Q: The target is ribosomal silencing factor RsfS from Desulfomonile tiedjei: MAPEKTSKEKAEVFLRSALFKKAVDPVLIRLEKLTSLTDYFLIVSAGSGKQVKAIAEAIMQEAHDLGIPRLSAEGVQQGSWALLDYGDVIVHVFQKAVREFYDLEGLWAEAPREEFSRDLKEEIEAGANSPEEEDDWD

The starting nanobody, numbered sequentially, is: QVQLVESGGGLVRTGGSLRLSCAASGSSFSSYGFKWYRQAPGLQREWIATIISYSLMLYASSVEGRFTGSRENEETVYLYLNNLEPEDTAVYYCEVLDSSTDKSYWGQGTQVTVSS

A model of the two together, with the target as the first chain:
Amino acid sequence: MAPEKTSKEKAEVFLRSALFKKAVDPVLIRLEKLTSLTDYFLIVSAGSGKQVKAIAEAIMQEAHDLGIPRLSAEGVQQGSWALLDYGDVIVHVFQKAVREFYDLEGLWAEAPREEFSRDLKEEIEAGANSPEEEDDWD
Amino acid sequence: QVQLVESGGGLVRTGGSLRLSCAASGSSFSSYGFKWYRQAPGLQREWIATIISYSLMLYASSVEGRFTGSRENEETVYLYLNNLEPEDTAVYYCEVLDSSTDKSYWGQGTQVTVSS
């Protein structure tokens, strides 16, 4: 049986699924010393409600396949702000305007932003440097 | 058009408790999180809590441990104010984003006054 993943490793699994569905602007906020709510927020953006739903569903499917239990999921069907609570990691998938309105990043401006593993950083940079194409997300 | 109505404010003594409520209504209304703010006389409006889900609430450090949020349903949230102190005296507001229109709405506020 494989070793249990750390909280950061879970967040990176979730991010890989989100990036496969073209999520952008990932941020991993480390909260473990600042609140008992959770250890990490993983925050990503999408361009449409359909894309928010697709990202959230990809994360949930991968977590299910890996046996990572979920405490709750909210907002997936509405697609403005999907919230996936895995206990030690909470994933926020926002449409861009909704992310700016709630500004969780500003609320936690003093919290450390966690660096992603090297392989994942390269995936993020490759996506950011790709030619922009119109997505057919609706 | 979304309407927000805050209620539950009043006059209480130091150490007292209140329950504030925020109820949203409107055709085609859809939301995820409600934000609570307060504004003391002569000060800027201060964020104090965000009620994200039935189990996820965020608090400003100034009220954490004393204030507790809850969500009753898609349209109604509460804020329980415990161990109130005179510096908690303020008008308390809620704000919500209508996710169907990306427009935010504020209520008129409810006054909380904490006496010595």

A: The structures and binding outcomes here are all predictions, with no affinity measurements behind them.

Q: What does S99Y do in CDR3?

A: It is predicted to boost binding greatly. The serine only hydrogen-bonded to target Ser80, whereas tyrosine lies against Ser80 and Val98 and hydrogen-bonds to Tyr102. The longer aromatic side chain probably covers nonpolar surface while placing its hydroxyl by a partner. This mutant becomes the incumbent.

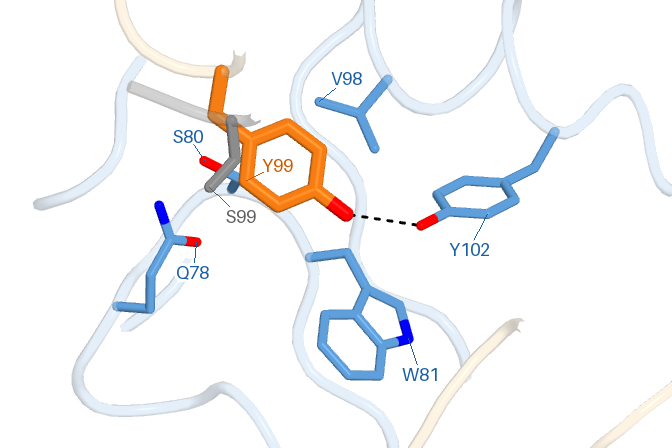
S99Y near target Ser80, Val98 and Tyr102, with the old side chain gray, the new one orange and target residues blue. Dashes in these pictures mark polar contacts in a single prediction; some don't hold up in repeat predictions, and the text doesn't count them.

Q: And I52P+L58G+Y99F, spanning CDR2 and CDR3?

A: Predicted binding is sharply diminished, so the incumbent stays. No reliable complex emerges, leaving the cause open. Binder Ile52 had rested on target Trp81 and Leu104; proline and glycine might disturb CDR2, while phenylalanine lacks the hydroxyl that reached target Tyr102.

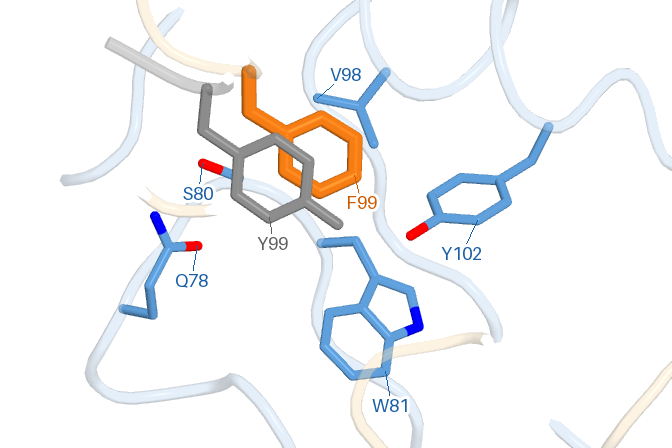
Y99F overlaid on the earlier pose, near target Ser80, Val98 and Tyr102.

Q: How does L56F+L58F+D102G fare?

A: These edits are predicted to boost binding, and all carry forward. In CDR2, Leu56 met target Leu37 and Leu83; Phe56 reaches Phe41, Leu83, Ile90 and His92. Leu58 only grazed the target, but Phe58 settles against Leu37, Phe41, Leu104 and Leu107. The rings plausibly fill this hydrophobic patch better, though their share isn't isolated. In CDR3, Gly102 gives up most of the aspartate's contact with target Ala97, and Tyr99 gains packing and a hydrogen bond with target Trp81.

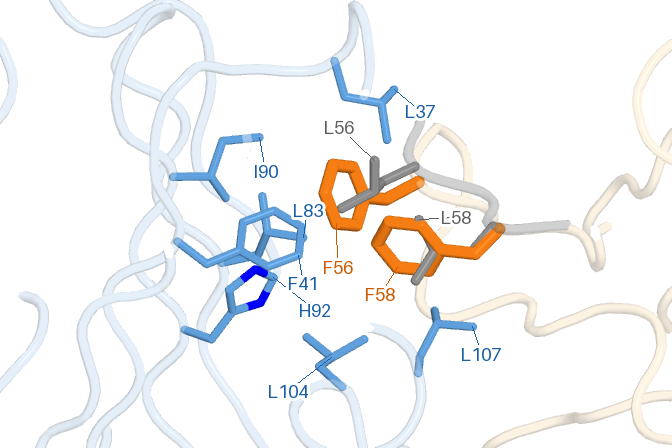
L56F+L58F among target Leu37, Phe41, Leu83, Ile90, His92, Leu104 and Leu107.

Q: What about F34Y+I51M+L97W, one edit in each CDR?

A: The mutant is predicted to diminish binding severely and is set aside. Its placement is too uncertain to show new contacts. Binder Phe34 and Ile51 were marginal to the interface, while Leu97 sat against target Val98 and Phe101, where tryptophan may be too bulky.

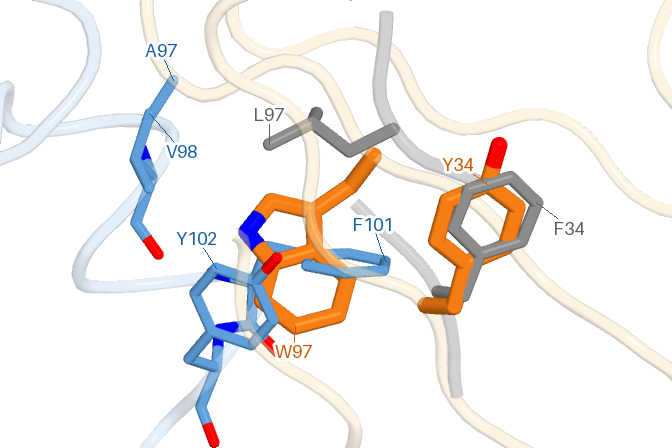
L97W+F34Y overlaid on the earlier pose, near target Val98, Phe101 and Tyr102.

Q: What happens with K35Y in CDR1?

A: This edit alone is predicted to diminish binding greatly. The lysine lay along target Phe101 and hydrogen-bonded to its backbone; with tyrosine there is no dependable pose. A rigid ring probably cannot imitate that flexible chain and its terminal donor. Lys35 stays.

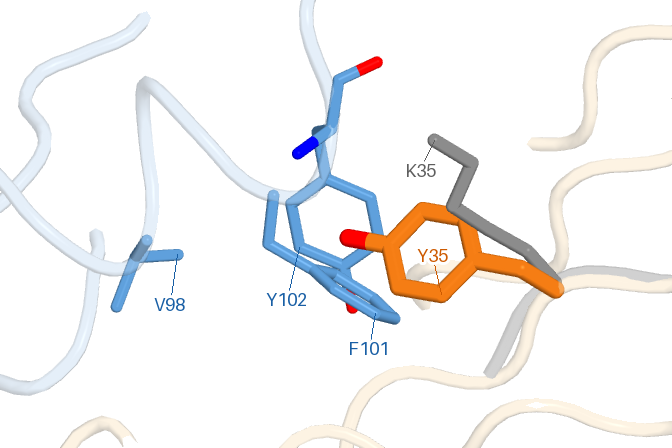
K35Y overlaid on the earlier pose, near target Val98, Phe101 and Tyr102.

Q: And S28T+S31D+Y54Q, in CDR1 and CDR2?

A: A boost in binding is predicted, making this the incumbent. The contacts don't explain it. Binder position 28 stays clear of the target, position 31 still just brushes Gln78, and position 54 loses its backbone hydrogen bond to target Glu74.

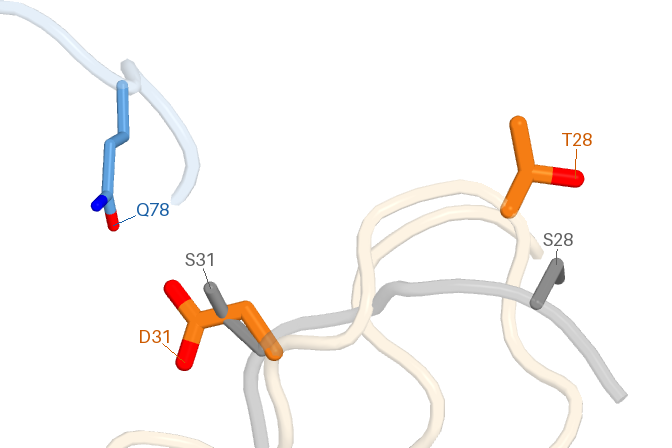
S31D+S28T with target Gln78.

Q: What comes of F34V+L97V+Y99V?

A: Predicted binding is greatly diminished, and the incumbent holds. Binder Val34 loses a faint contact, and Val97 keeps target Phe101 but no longer reaches Val98. Val99 touches target Ser80, Gln95 and Val98 but loses Trp81 and Tyr102, hydrogen bonds included. The valines seem too short, despite new contacts from CDR1.

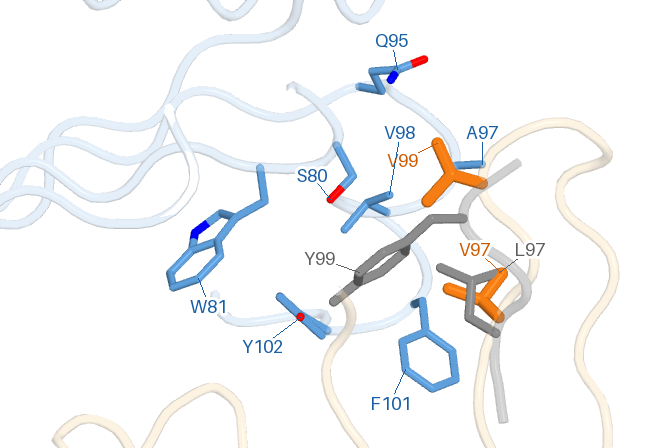
Y99V+L97V near target Ser80, Trp81, Val98, Phe101 and Tyr102.

Q: How about G33I+Y99T+G102H?

A: The prediction is much diminished binding, so none is kept. Without a credible pose, explanations are tentative. Binder Gly33 skirted target Phe101 and Tyr102, and Gly102 skirted Ala97, so larger residues might crowd them. Threonine is also unlikely to span what Tyr99 did.

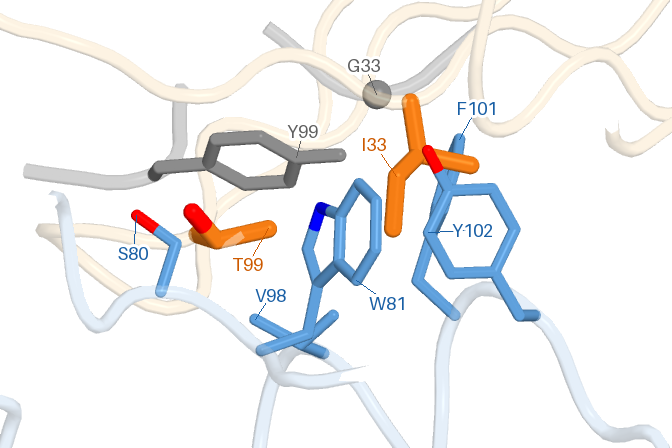
Y99T+G33I overlaid on the earlier pose, near target Trp81, Phe101 and Tyr102.

Q: What does F58W+E95K+Y99F do?

A: It is predicted to diminish binding and is dropped. Binder Trp58 meets the same residues as phenylalanine did, and Lys95, despite the reversed charge, still rests on target Phe101. Phe99 retains target Ser80, Trp81 and Val98 but leaves Tyr102 and makes neither hydrogen bond. The missing hydroxyl is a plausible cause, though the other edits may contribute.

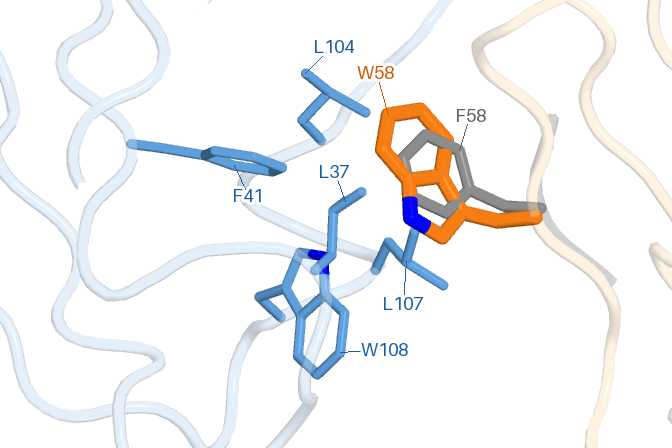
F58W near target Leu37, Phe41, Leu104 and Leu107.

Q: And Y99I by itself?

A: Isoleucine is predicted to diminish binding, so tyrosine stays. Contacts with target Ser80 and Val98 survive, but all packing and hydrogen bonding with Trp81 and Tyr102 disappear. Hydrophobicity alone appears insufficient here.

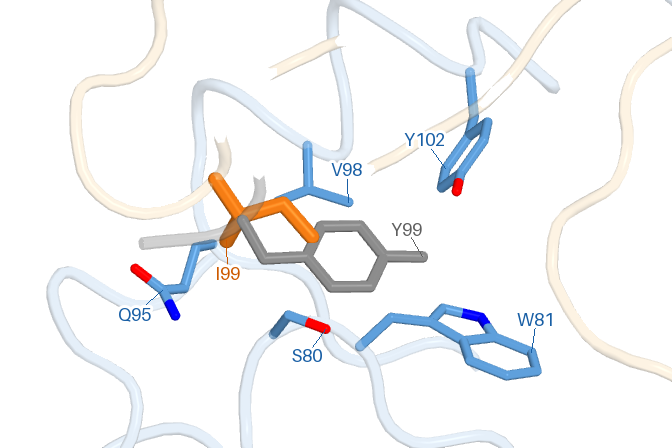
Y99I near target Ser80, Trp81, Val98 and Tyr102.

Q: Where does F56L+F58L+Y99G lead?

A: To strongly diminished predicted binding, with the incumbent unchanged. Binder Leu56 keeps target Leu37, Phe41 and Leu83 but loses Ile90 and His92. Leu58 makes only glancing contact, and Gly99 hardly reaches target Ser80. A new hydrogen bond from binder Asp31 to Ser80 apparently cannot replace the lost rings.

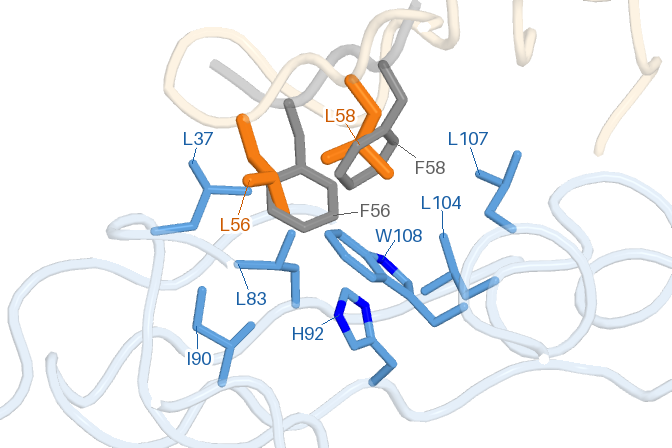
F56L+F58L near target Leu37, Leu83, Ile90, His92 and Leu107.

Q: What of Q54Y+F58L+Y99T?

A: This combination is predicted to diminish binding and isn't adopted. Binder Tyr54 restores the backbone hydrogen bond to target Glu74. Leu58, however, touches only target Leu107 and Trp108. Thr99 hydrogen-bonds to target Ser80 and meets Val98 while losing Trp81 and Tyr102. The lost aromatic contacts may outweigh CDR2's added hydrogen bonds.

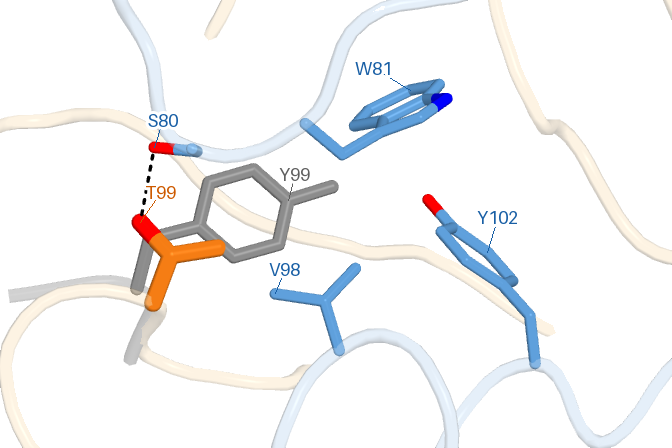
Y99T near target Ser80, Trp81, Val98 and Tyr102.

Q: And I52T+S53V+F58H, all in CDR2?

A: Binding is predicted to diminish steeply, so the incumbent remains. No trustworthy pose shows which edit matters. Binder Ile52, against target Trp81 and Tyr102, and Phe58, on the hydrophobic patch, both turn more polar. Valine, meanwhile, lacks the hydroxyl Ser53 offered target Glu74.

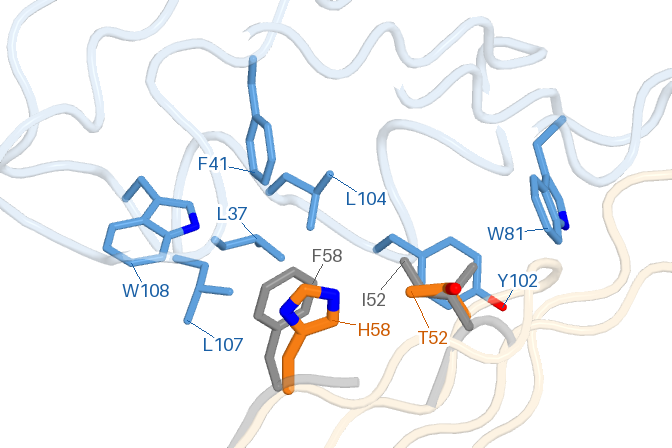
F58H+I52T overlaid on the earlier pose, near target Phe41, Trp81, Tyr102 and Leu107.

Q: What does Y32R do in CDR1?

A: It is predicted to diminish binding greatly and is discarded. Direct contacts say little, since both side chains only skim target Tyr102. Elsewhere, binder Phe58 gains target Trp108, and Tyr99 loses its hydrogen bond to target Trp81. Tyr32 may help support the binding loops.

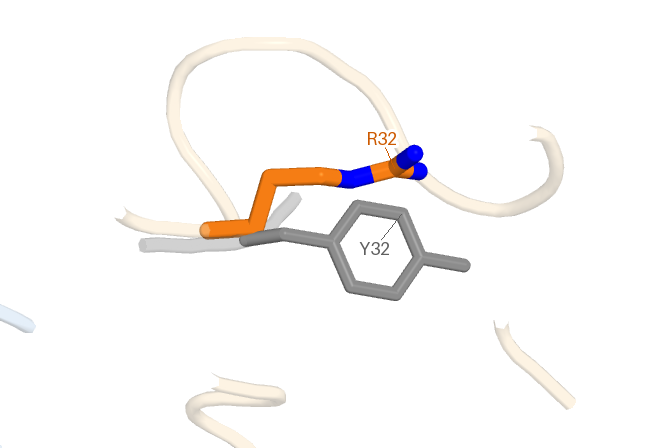
Y32R, with no target residue close enough to draw.

Q: How does F56V fare?

A: A large loss of binding is predicted, so Phe56 stays. Of target Leu37, Phe41, Leu83, Ile90 and His92, valine reaches only Leu83, probably leaving the patch underfilled. Binder Tyr99 again loses its hydrogen bond to target Trp81.

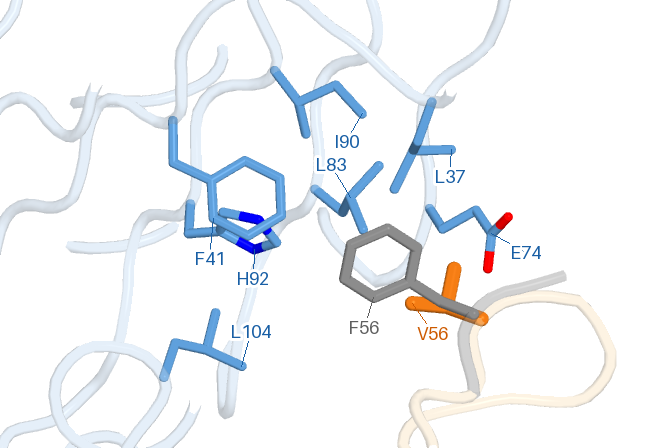
F56V near target Leu37, Phe41, Leu83, Ile90 and His92.

Q: And I51L+L97P+Y99F?

A: These edits are predicted to diminish binding heavily and aren't kept. The nanobody shifts on the target. Binder Leu51 makes no lasting contact, Pro97 loses target Val98, and Phe99 moves to Val98, Phe101 and Tyr102 without hydrogen bonds. Proline may reshape CDR3, though its effect isn't isolated.

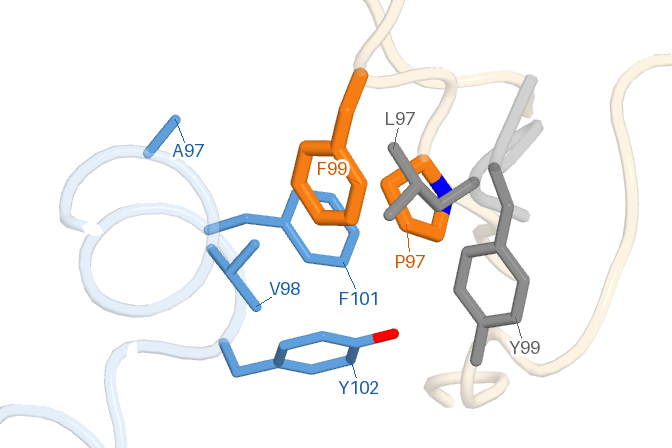
Y99F+L97P near target Val98, Phe101 and Tyr102, with the old binder overlaid on the new pose.

Q: Which design is best overall?

A: The incumbent, carrying S28T+S31D+Y54Q+L56F+L58F+S99Y+D102G, is predicted to boost binding greatly over the start, with a confidently modelled interface. Its sequence is: QVQLVESGGGLVRTGGSLRLSCAASGSTFSDYGFKWYRQAPGLQREWIATIISQSFMFYASSVEGRFTGSRENEETVYLYLNNLEPEDTAVYYCEVLDYSTGKSYWGQGTQVTVSS

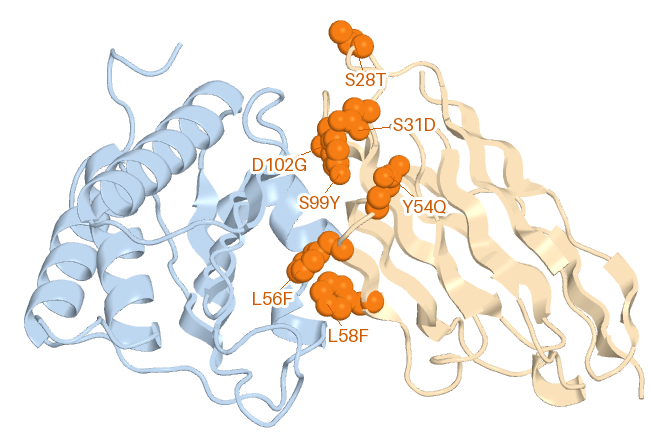
The final complex, with the target pale blue, the binder pale orange and side chains that differ from the start as orange spheres.

Q: What does this target want from a binder?

A: The predictions favor aromatic rings at two sites. Tyrosine at binder position 99 covers target Ser80 and Val98 and hydrogen-bonds to Trp81 and Tyr102. Phenylalanines at 56 and 58 fill the largely hydrophobic patch of target Leu37, Phe41, Leu83, Ile90, His92, Leu104 and Leu107.

Around these, they favor keeping binder Lys35 as a donor to target Phe101's backbone, hydrophobic Leu97 against target Val98 and Phe101, and Ile52 against target Trp81 and Tyr102. Binder Ser53 and Ser55 supply small polar partners for target Glu74.

They disfavor shrinking positions 56 or 99, tyrosine at 35, and arginine at 32, despite how little that position touches the target. Prolines in the binding loops, bulk at 33 or 97, and polar residues at 52 or 58 also look unfavorable, but that evidence comes only from combined edits.